# Substitutions in a minibinder against a YchJ-like protein

The target was a bacterial YchJ-like middle NTF2-like domain-containing protein.

Target sequence: MTKEKLCPCGSKLKYDNCCQIFIDRIKLPKTPEQLMRSRYTAYSMANIDYIQETMCGDALQDFDALDARNWAQSVKWLKLEVVRSNMSTEYTGIVEFIAYYRYHNKKHRLHEVSQFELIDQRWYYTGQLNL

Starting binder sequence: QRYFEDAKEFDEIVNSEKFYSLLGYKSVEEQQRRGSMPMLRLFLFVAFLYAHSKRTGKKEELDAAAAKYRKILERRRRRQ

Structure prediction before any mutation:
Amino acid sequence: MTKEKLCPCGSKLKYDNCCQIFIDRIKLPKTPEQLMRSRYTAYSMANIDYIQETMCGDALQDFDALDARNWAQSVKWLKLEVVRSNMSTEYTGIVEFIAYYRYHNKKHRLHEVSQFELIDQRWYYTGQLNL
Amino acid sequence: QRYFEDAKEFDEIVNSEKFYSLLGYKSVEEQQRRGSMPMLRLFLFVAFLYAHSKRTGKKEELDAAAAKYRKILERRRRRQ
């Protein structure tokens, strides 16, 4: 265990004072960006239960947690860059990010604009928008 | 577990017209523009099945996974 390990999400905060508090269900994310960073970190740790628990709507309907857990072992997440995050309304928001990963010895990048909704005091990932 | 012979094979598949058309994209540019972390797993799985089907001639799993991908993509297009 690395007590001084920086959070994989790239916030430059220590993991145990950043995404771990959300992933371990100690506190709920208060913003779309906090949720997005914690979901990225959960992907990097193959914590698929957290990913599934933080989705709703069509995104959850399409998500296969069993297959995702097996897949997560073959992708290595390298870096997250948050481009922007905005509240669209009091109950909706977006985060635009670029995530870098290695798969079969080659680096790739994924660019997503993620949509989030506040439902019953909890933020959920609900899908993606076009770039 | 190794899914591809090498990184060159993966790269050739995912940049090919046959592959992006199978997923329902009109171009490699559209494929790159519509990135999604939750969908990345299914994308990579279809790429694996594509390579596997070329070696074995077995297309049933490939066709099913690709159809699932296309259905999701089409649904998301309607909601934009």

All structures and outcomes described here were computed rather than measured, and may not reflect real binding.

## 1. Phe45→Lys

Following Phe45→Lys, the binder was predicted to bind more tightly. Phe45, in helix 4, had made no consistent contact, whereas lysine lay against target Trp71 and formed a salt bridge with Asp67. A polar side chain probably suited this acidic neighbourhood better. The mutant became the parent.

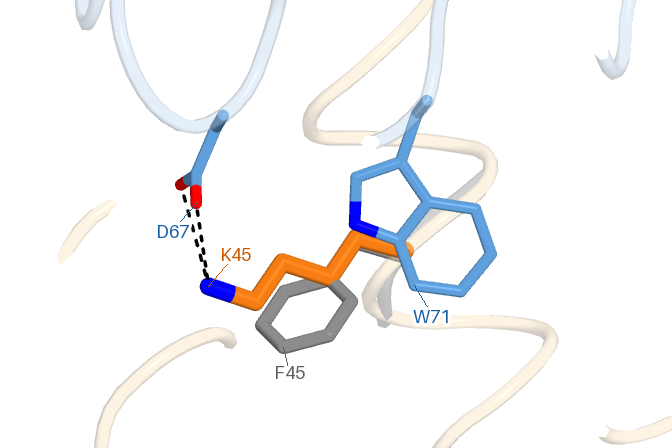
Phe45→Lys beside target Asp67 and Trp71, with the old side chain gray, the new one orange and target residues blue. Only one of the repeated predictions is pictured each time, with dashes for its possible hydrogen bonds; a bond that most other predictions lack is treated as absent in the text.

## 2. Phe10→Tyr/Asp11→Glu

Swapped into the parent, Phe10→Tyr/Asp11→Glu severely impaired predicted binding. In helix 1, Phe10 had rested on target Tyr103 and His108, and Asp11 had paired with target Lys106. Although both substitutions were conservative, the mutant could not be placed reliably and was dropped.

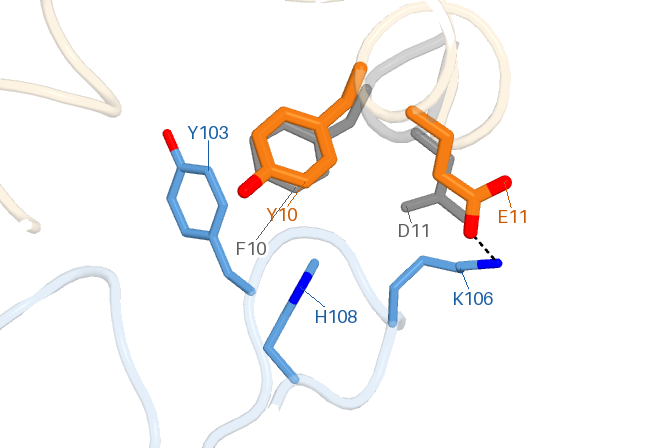
Phe10→Tyr/Asp11→Glu with target Tyr103, Lys106 and His108.

## 3. Leu42→His/Arg79→Lys

The effect of Leu42→His/Arg79→Lys was a much weaker modelled interaction. Leu42 had lacked a stable contact, while Arg79 in helix 5 had formed a salt bridge with target Asp58. No dependable complex emerged to show which substitution was responsible, and the parent was retained.

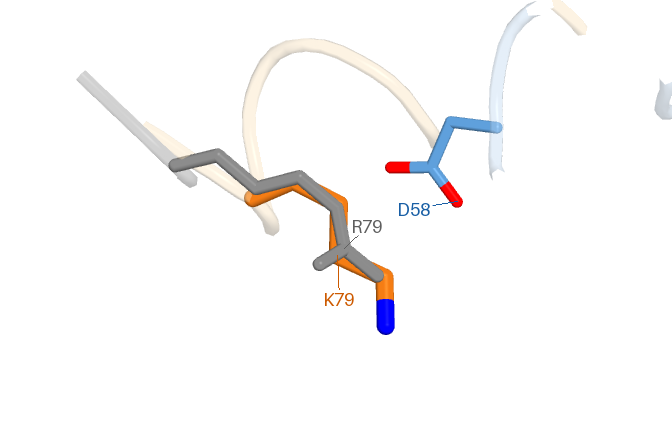
Arg79→Lys with target Asp58.

## 4. Arg41→Pro

After Arg41→Pro, the binder was expected to bind far more tightly. Arginine had hydrogen-bonded to the backbone of target Trp71 and Ala72. Proline instead sat against target Asp67, Ala68 and Trp71, and binder Leu44 also reached Trp71. The compact ring may have fitted this helical surface while stiffening the start of helix 4. The substitution was carried forward.

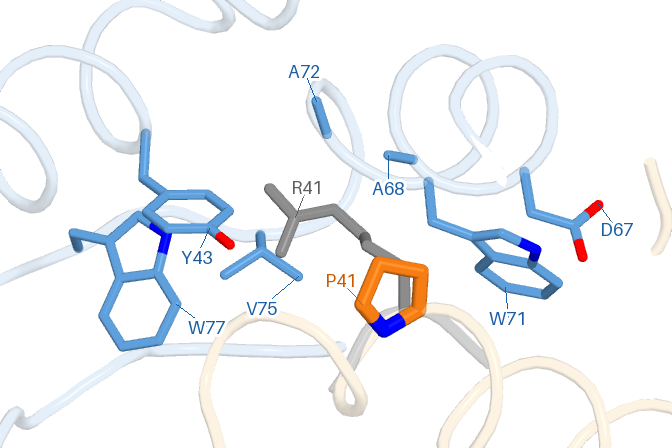
Arg41→Pro with target Asp67, Ala68, Trp71 and Ala72.

## 5. Arg34→Glu

Introduced into the parent, Arg34→Glu sharply reduced predicted binding and was discarded. Arg34 in helix 3 had hydrogen-bonded to target Asn130, whereas glutamate made only a backbone hydrogen bond to target Gln128. Binder Gly35, Met37 and Pro38 also lost contacts, suggesting that the charge reversal unsettled the adjoining segment.

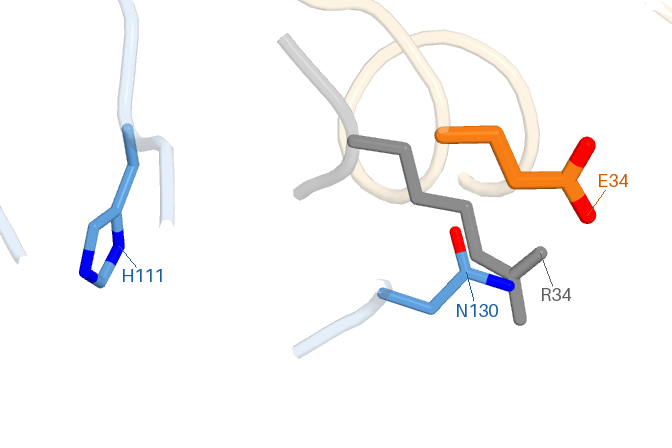
Arg34→Glu with target His111 and Asn130.

## 6. Phe4→Val/Phe48→Glu

Together, Phe4→Val/Phe48→Glu strengthened the computed interaction. In the N-terminal loop, valine kept the contact with target His104 but not Tyr103. Glu48 lay against target Trp71, as phenylalanine had, and added hydrogen bonds to Tyr103 and His104. These bonds plausibly helped, although neither substitution was tested alone. Both were kept.

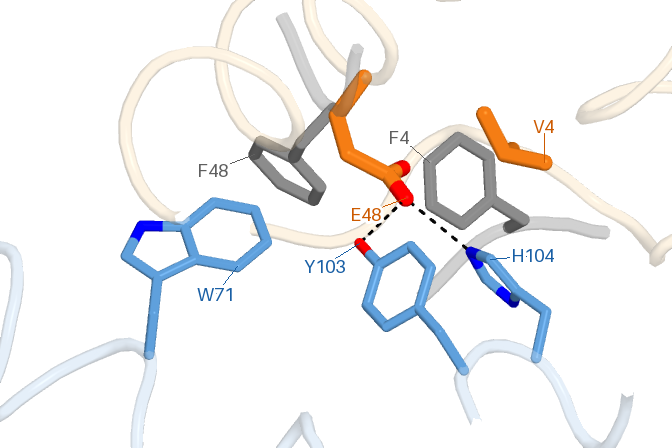
Phe4→Val/Phe48→Glu with target Trp71, Tyr103 and His104.

## 7. Arg2→Ile/Met37→Lys

With Arg2→Ile/Met37→Lys, the binder was predicted to bind far less tightly. Arg2 had contacted target Trp71 and Ser74, and Met37 in helix 4 had nestled among target Tyr40, Tyr43, Trp77, Phe97 and Leu110. A charge in that hydrophobic pocket was probably costly, but the mutant had no reliable binding mode and Ile2 may have contributed. The parent was unchanged.

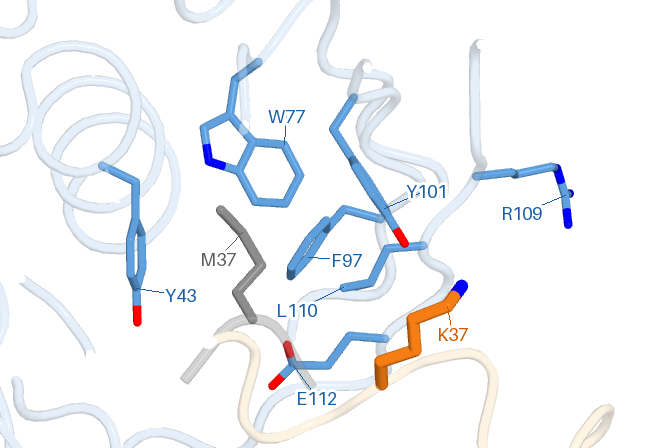
Met37→Lys laid onto the parent's pose, with target Tyr43, Trp77, Phe97 and Leu110.

## 8. Met37→Gln

On its own, Met37→Gln greatly impaired modelled binding and was rejected. Glutamine lost methionine's aromatic partners and only grazed target Leu110 and Gln128, while binder Pro38 parted from target Met55. Because glutamine and methionine are similar in size, the result pointed to a need for hydrophobicity.

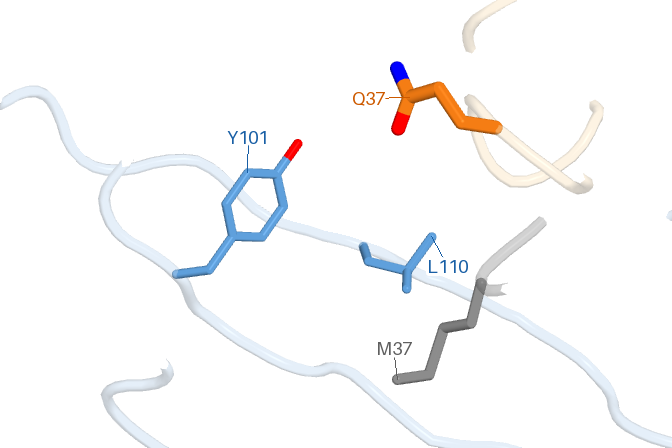
Met37→Gln with target Tyr101 and Leu110, the parent laid onto the mutant's pose.

## 9. Arg75→Lys

Arg75→Lys left the predicted interaction essentially alone. Like arginine, lysine in helix 5 touched target Asp58 and formed a salt bridge with Asp62, so either positive side chain appeared sufficient. Arg75 was retained.

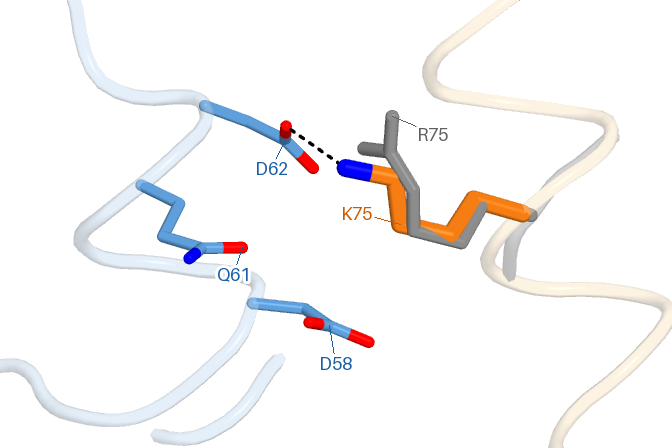
Arg75→Lys with target Asp58, Gln61 and Asp62.

## 10. Gly35→Leu/Arg76→Gln

Following Gly35→Leu/Arg76→Gln, tighter binding was predicted. Loop residue 35 exchanged a backbone hydrogen bond with target His111 for packing against Leu110. Residue 76 gave up a salt bridge to target Asp62 and a hydrogen bond to Gln128, which it now merely brushed. New packing, including that of binder Ser36 on target Glu112, may have outweighed these losses, but neither substitution could be credited separately. This mutant became the parent.

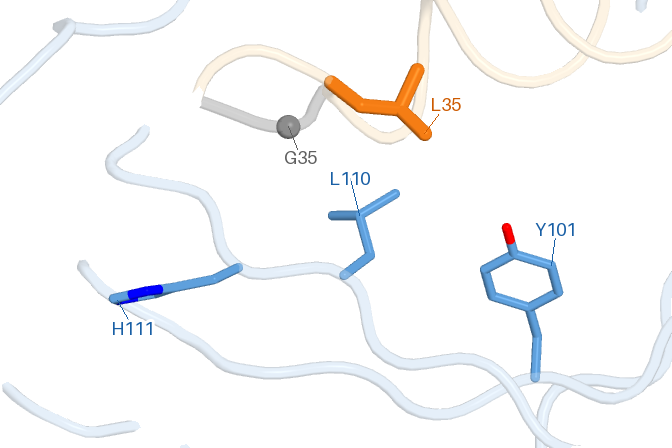
Gly35→Leu with target Tyr101, Leu110 and His111.

## 11. Ser36→Asn

Placed in the parent, Ser36→Asn did not appreciably alter computed binding. Asparagine preserved the loop's contact with target Glu112 and added a hydrogen bond to Gln128, but binder Leu35 left target Leu110, perhaps cancelling the gain. Ser36 stayed.

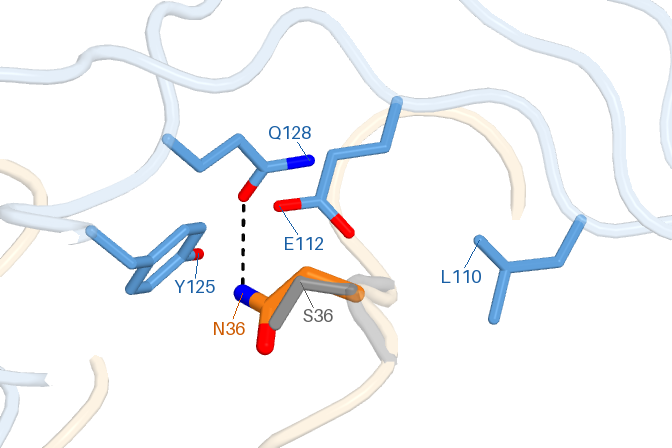
Ser36→Asn with target Leu110, Glu112 and Gln128.

## 12. Leu35→Met/Lys45→Gln

The net effect of Leu35→Met/Lys45→Gln on the modelled interaction was negligible. Methionine took over leucine's contact with target Leu110. Gln45 remained against target Trp71 without the salt bridge to Asp67, suggesting that this bridge was dispensable. Neither substitution was adopted.

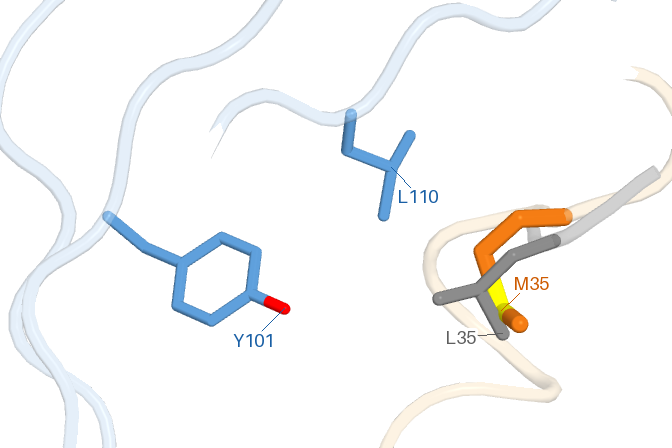
Leu35→Met with target Tyr101 and Leu110.

## 13. Phe10→Tyr/Pro38→Ser

After Phe10→Tyr/Pro38→Ser, the binder was expected to bind about as tightly as the parent, which was retained. Tyr10 kept the contacts with target Tyr103, His104 and His108. Ser38 only skimmed target Met55, Phe63 and Tyr125, where proline had packed, and the contacts did not explain why this was tolerated. The acceptance of Tyr10 implicated Asp11→Glu in mutant 2, although the backgrounds differed.

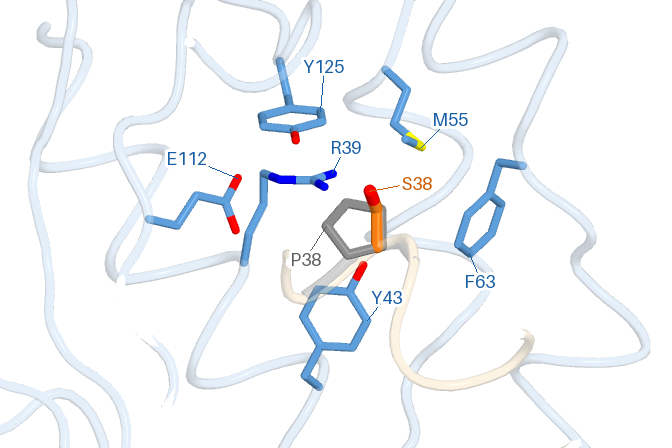
Pro38→Ser with target Tyr43, Met55, Phe63 and Tyr125.

## 14. Leu44→Phe

Swapped into helix 4, Leu44→Phe impaired predicted binding and was not kept. Leucine had touched target Tyr103, and phenylalanine also reached Trp71 and Tyr101. However, binder Phe10, Leu35 and Lys45 lost contacts, so the larger ring may have displaced other parts of the interface.

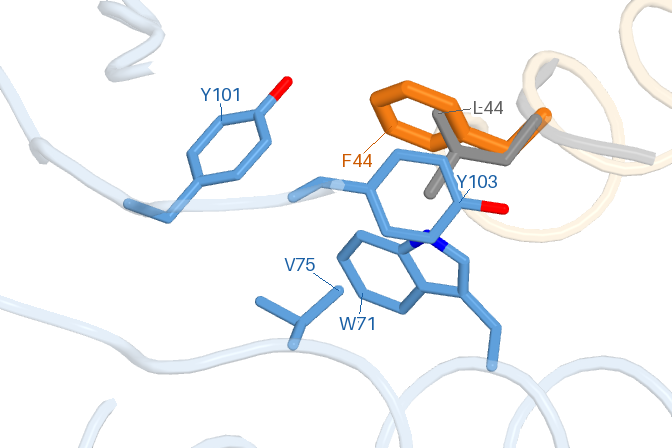
Leu44→Phe with target Trp71, Tyr101 and Tyr103.

## 15. Leu44→Pro/Lys45→Tyr

Leu44→Pro/Lys45→Tyr drastically weakened the computed interaction and was discarded. The original residues had engaged target Tyr103, Asp67 and Trp71, but the mutant gave no trustworthy complex. Unlike Pro41, a proline this far into helix 4 probably broke its backbone hydrogen bonding, although Tyr45 may have shared the blame.

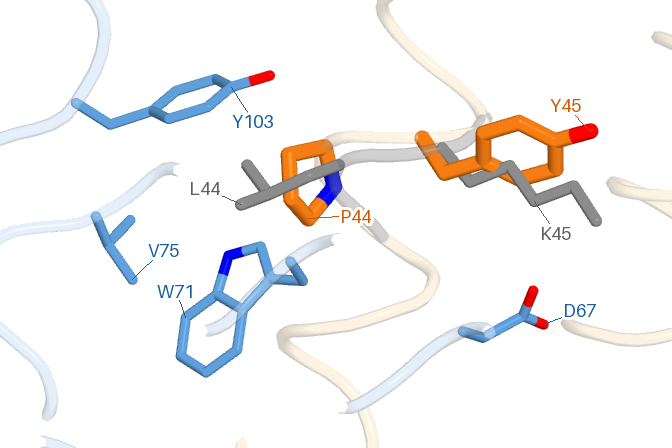
Leu44→Pro/Lys45→Tyr with target Asp67, Trp71 and Tyr103.

## 16. Val4→Ser/Ser36→Ile

With Val4→Ser/Ser36→Ile, predicted affinity stayed near that of the parent. Ser4 replaced packing against target His104 with hydrogen bonds, and Ile36 touched target Gln128 as well as Glu112. Binder Arg34 and Glu48 lost hydrogen bonds to target Gln128 and His104, respectively, possibly offsetting any benefit. The parent was kept.

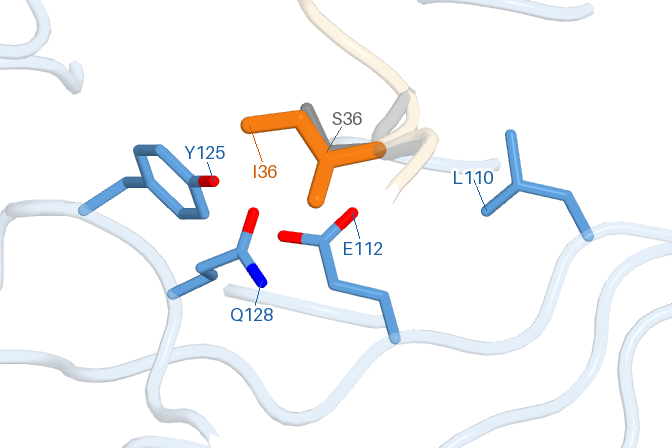
Ser36→Ile with target Glu112, Tyr125 and Gln128.

## 17. Met37→Arg/Lys45→Tyr

Introduced together, Met37→Arg/Lys45→Tyr reduced modelled binding. Arg37 preserved the backbone hydrogen bond to target Glu112 and the packing against Tyr43 and Trp77, but lost Tyr40, Phe97 and Leu110. Tyr45 contacted target Trp71 but not Asp67. Poorer filling of the pocket was a likely cause, though not an isolated one. Both substitutions were dropped.

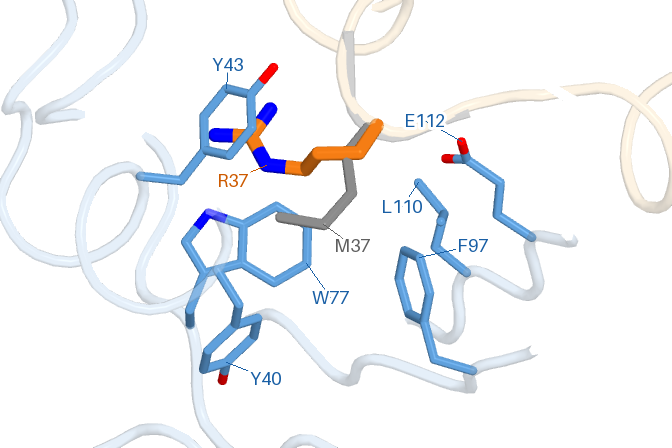
Met37→Arg with target Tyr40, Tyr43, Trp77, Phe97 and Leu110.

## 18. Lys45→Asn

Lys45→Asn left the predicted interaction much as it was, and lysine was retained. Asparagine stayed against target Trp71 without the salt bridge to Asp67, which instead gained a backbone hydrogen bond with binder Leu42. Polarity seemed to matter more than charge at position 45.

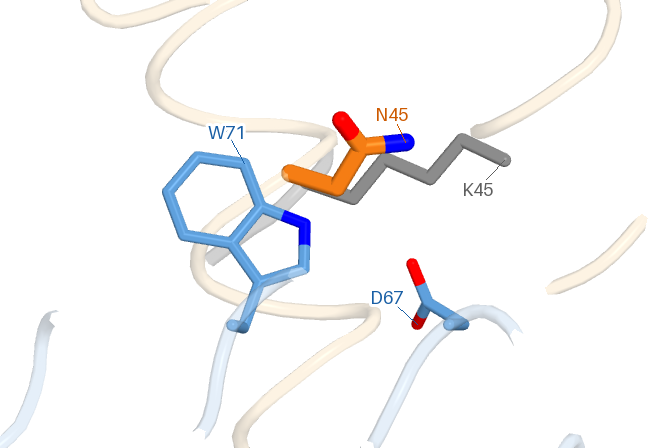
Lys45→Asn with target Asp67 and Trp71.

## Final design and the preferences of the target

The best design in the series carried Phe4→Val/Gly35→Leu/Arg41→Pro/Phe45→Lys/Phe48→Glu/Arg76→Gln. Its interface was modelled with confidence, and its predicted binding was far better than that of the starting binder.

Final binder sequence: QRYVEDAKEFDEIVNSEKFYSLLGYKSVEEQQRRLSMPMLPLFLKVAELYAHSKRTGKKEELDAAAAKYRKILERQRRRQ

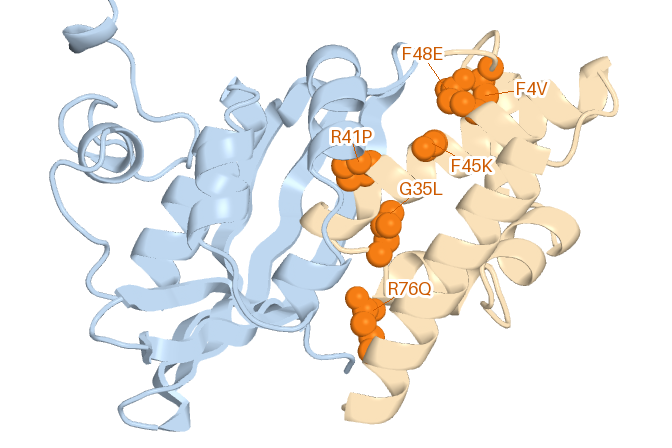
The final complex, with the target pale blue, the binder pale orange and side chains that differ from the start as orange spheres.

The predictions favoured an interface built around binder helix 4, with hydrophobic Met37 in the pocket formed by target Tyr40, Tyr43, Trp77, Phe97 and Leu110. Along that helix, they preferred proline to arginine at 41, leucine to phenylalanine at 44, and a polar residue at 45 beside target Asp67 and Trp71. Binder Glu48, bonding to target Tyr103 and His104, and Leu35, resting on target Leu110, were favoured only as members of paired substitutions.

Around this core, the preferred designs kept binder Arg34 near target Asn130, an aromatic residue at 10 against target Tyr103 and His108, and Asp11 opposite target Lys106. A positive residue at 75 and Arg79 faced target Asp62 and Asp58. Binder positions 4, 36 and 38 appeared more tolerant. The predictions argued against a polar or charged residue at 37, a negative charge at 34, and added bulk or, probably, proline at 44.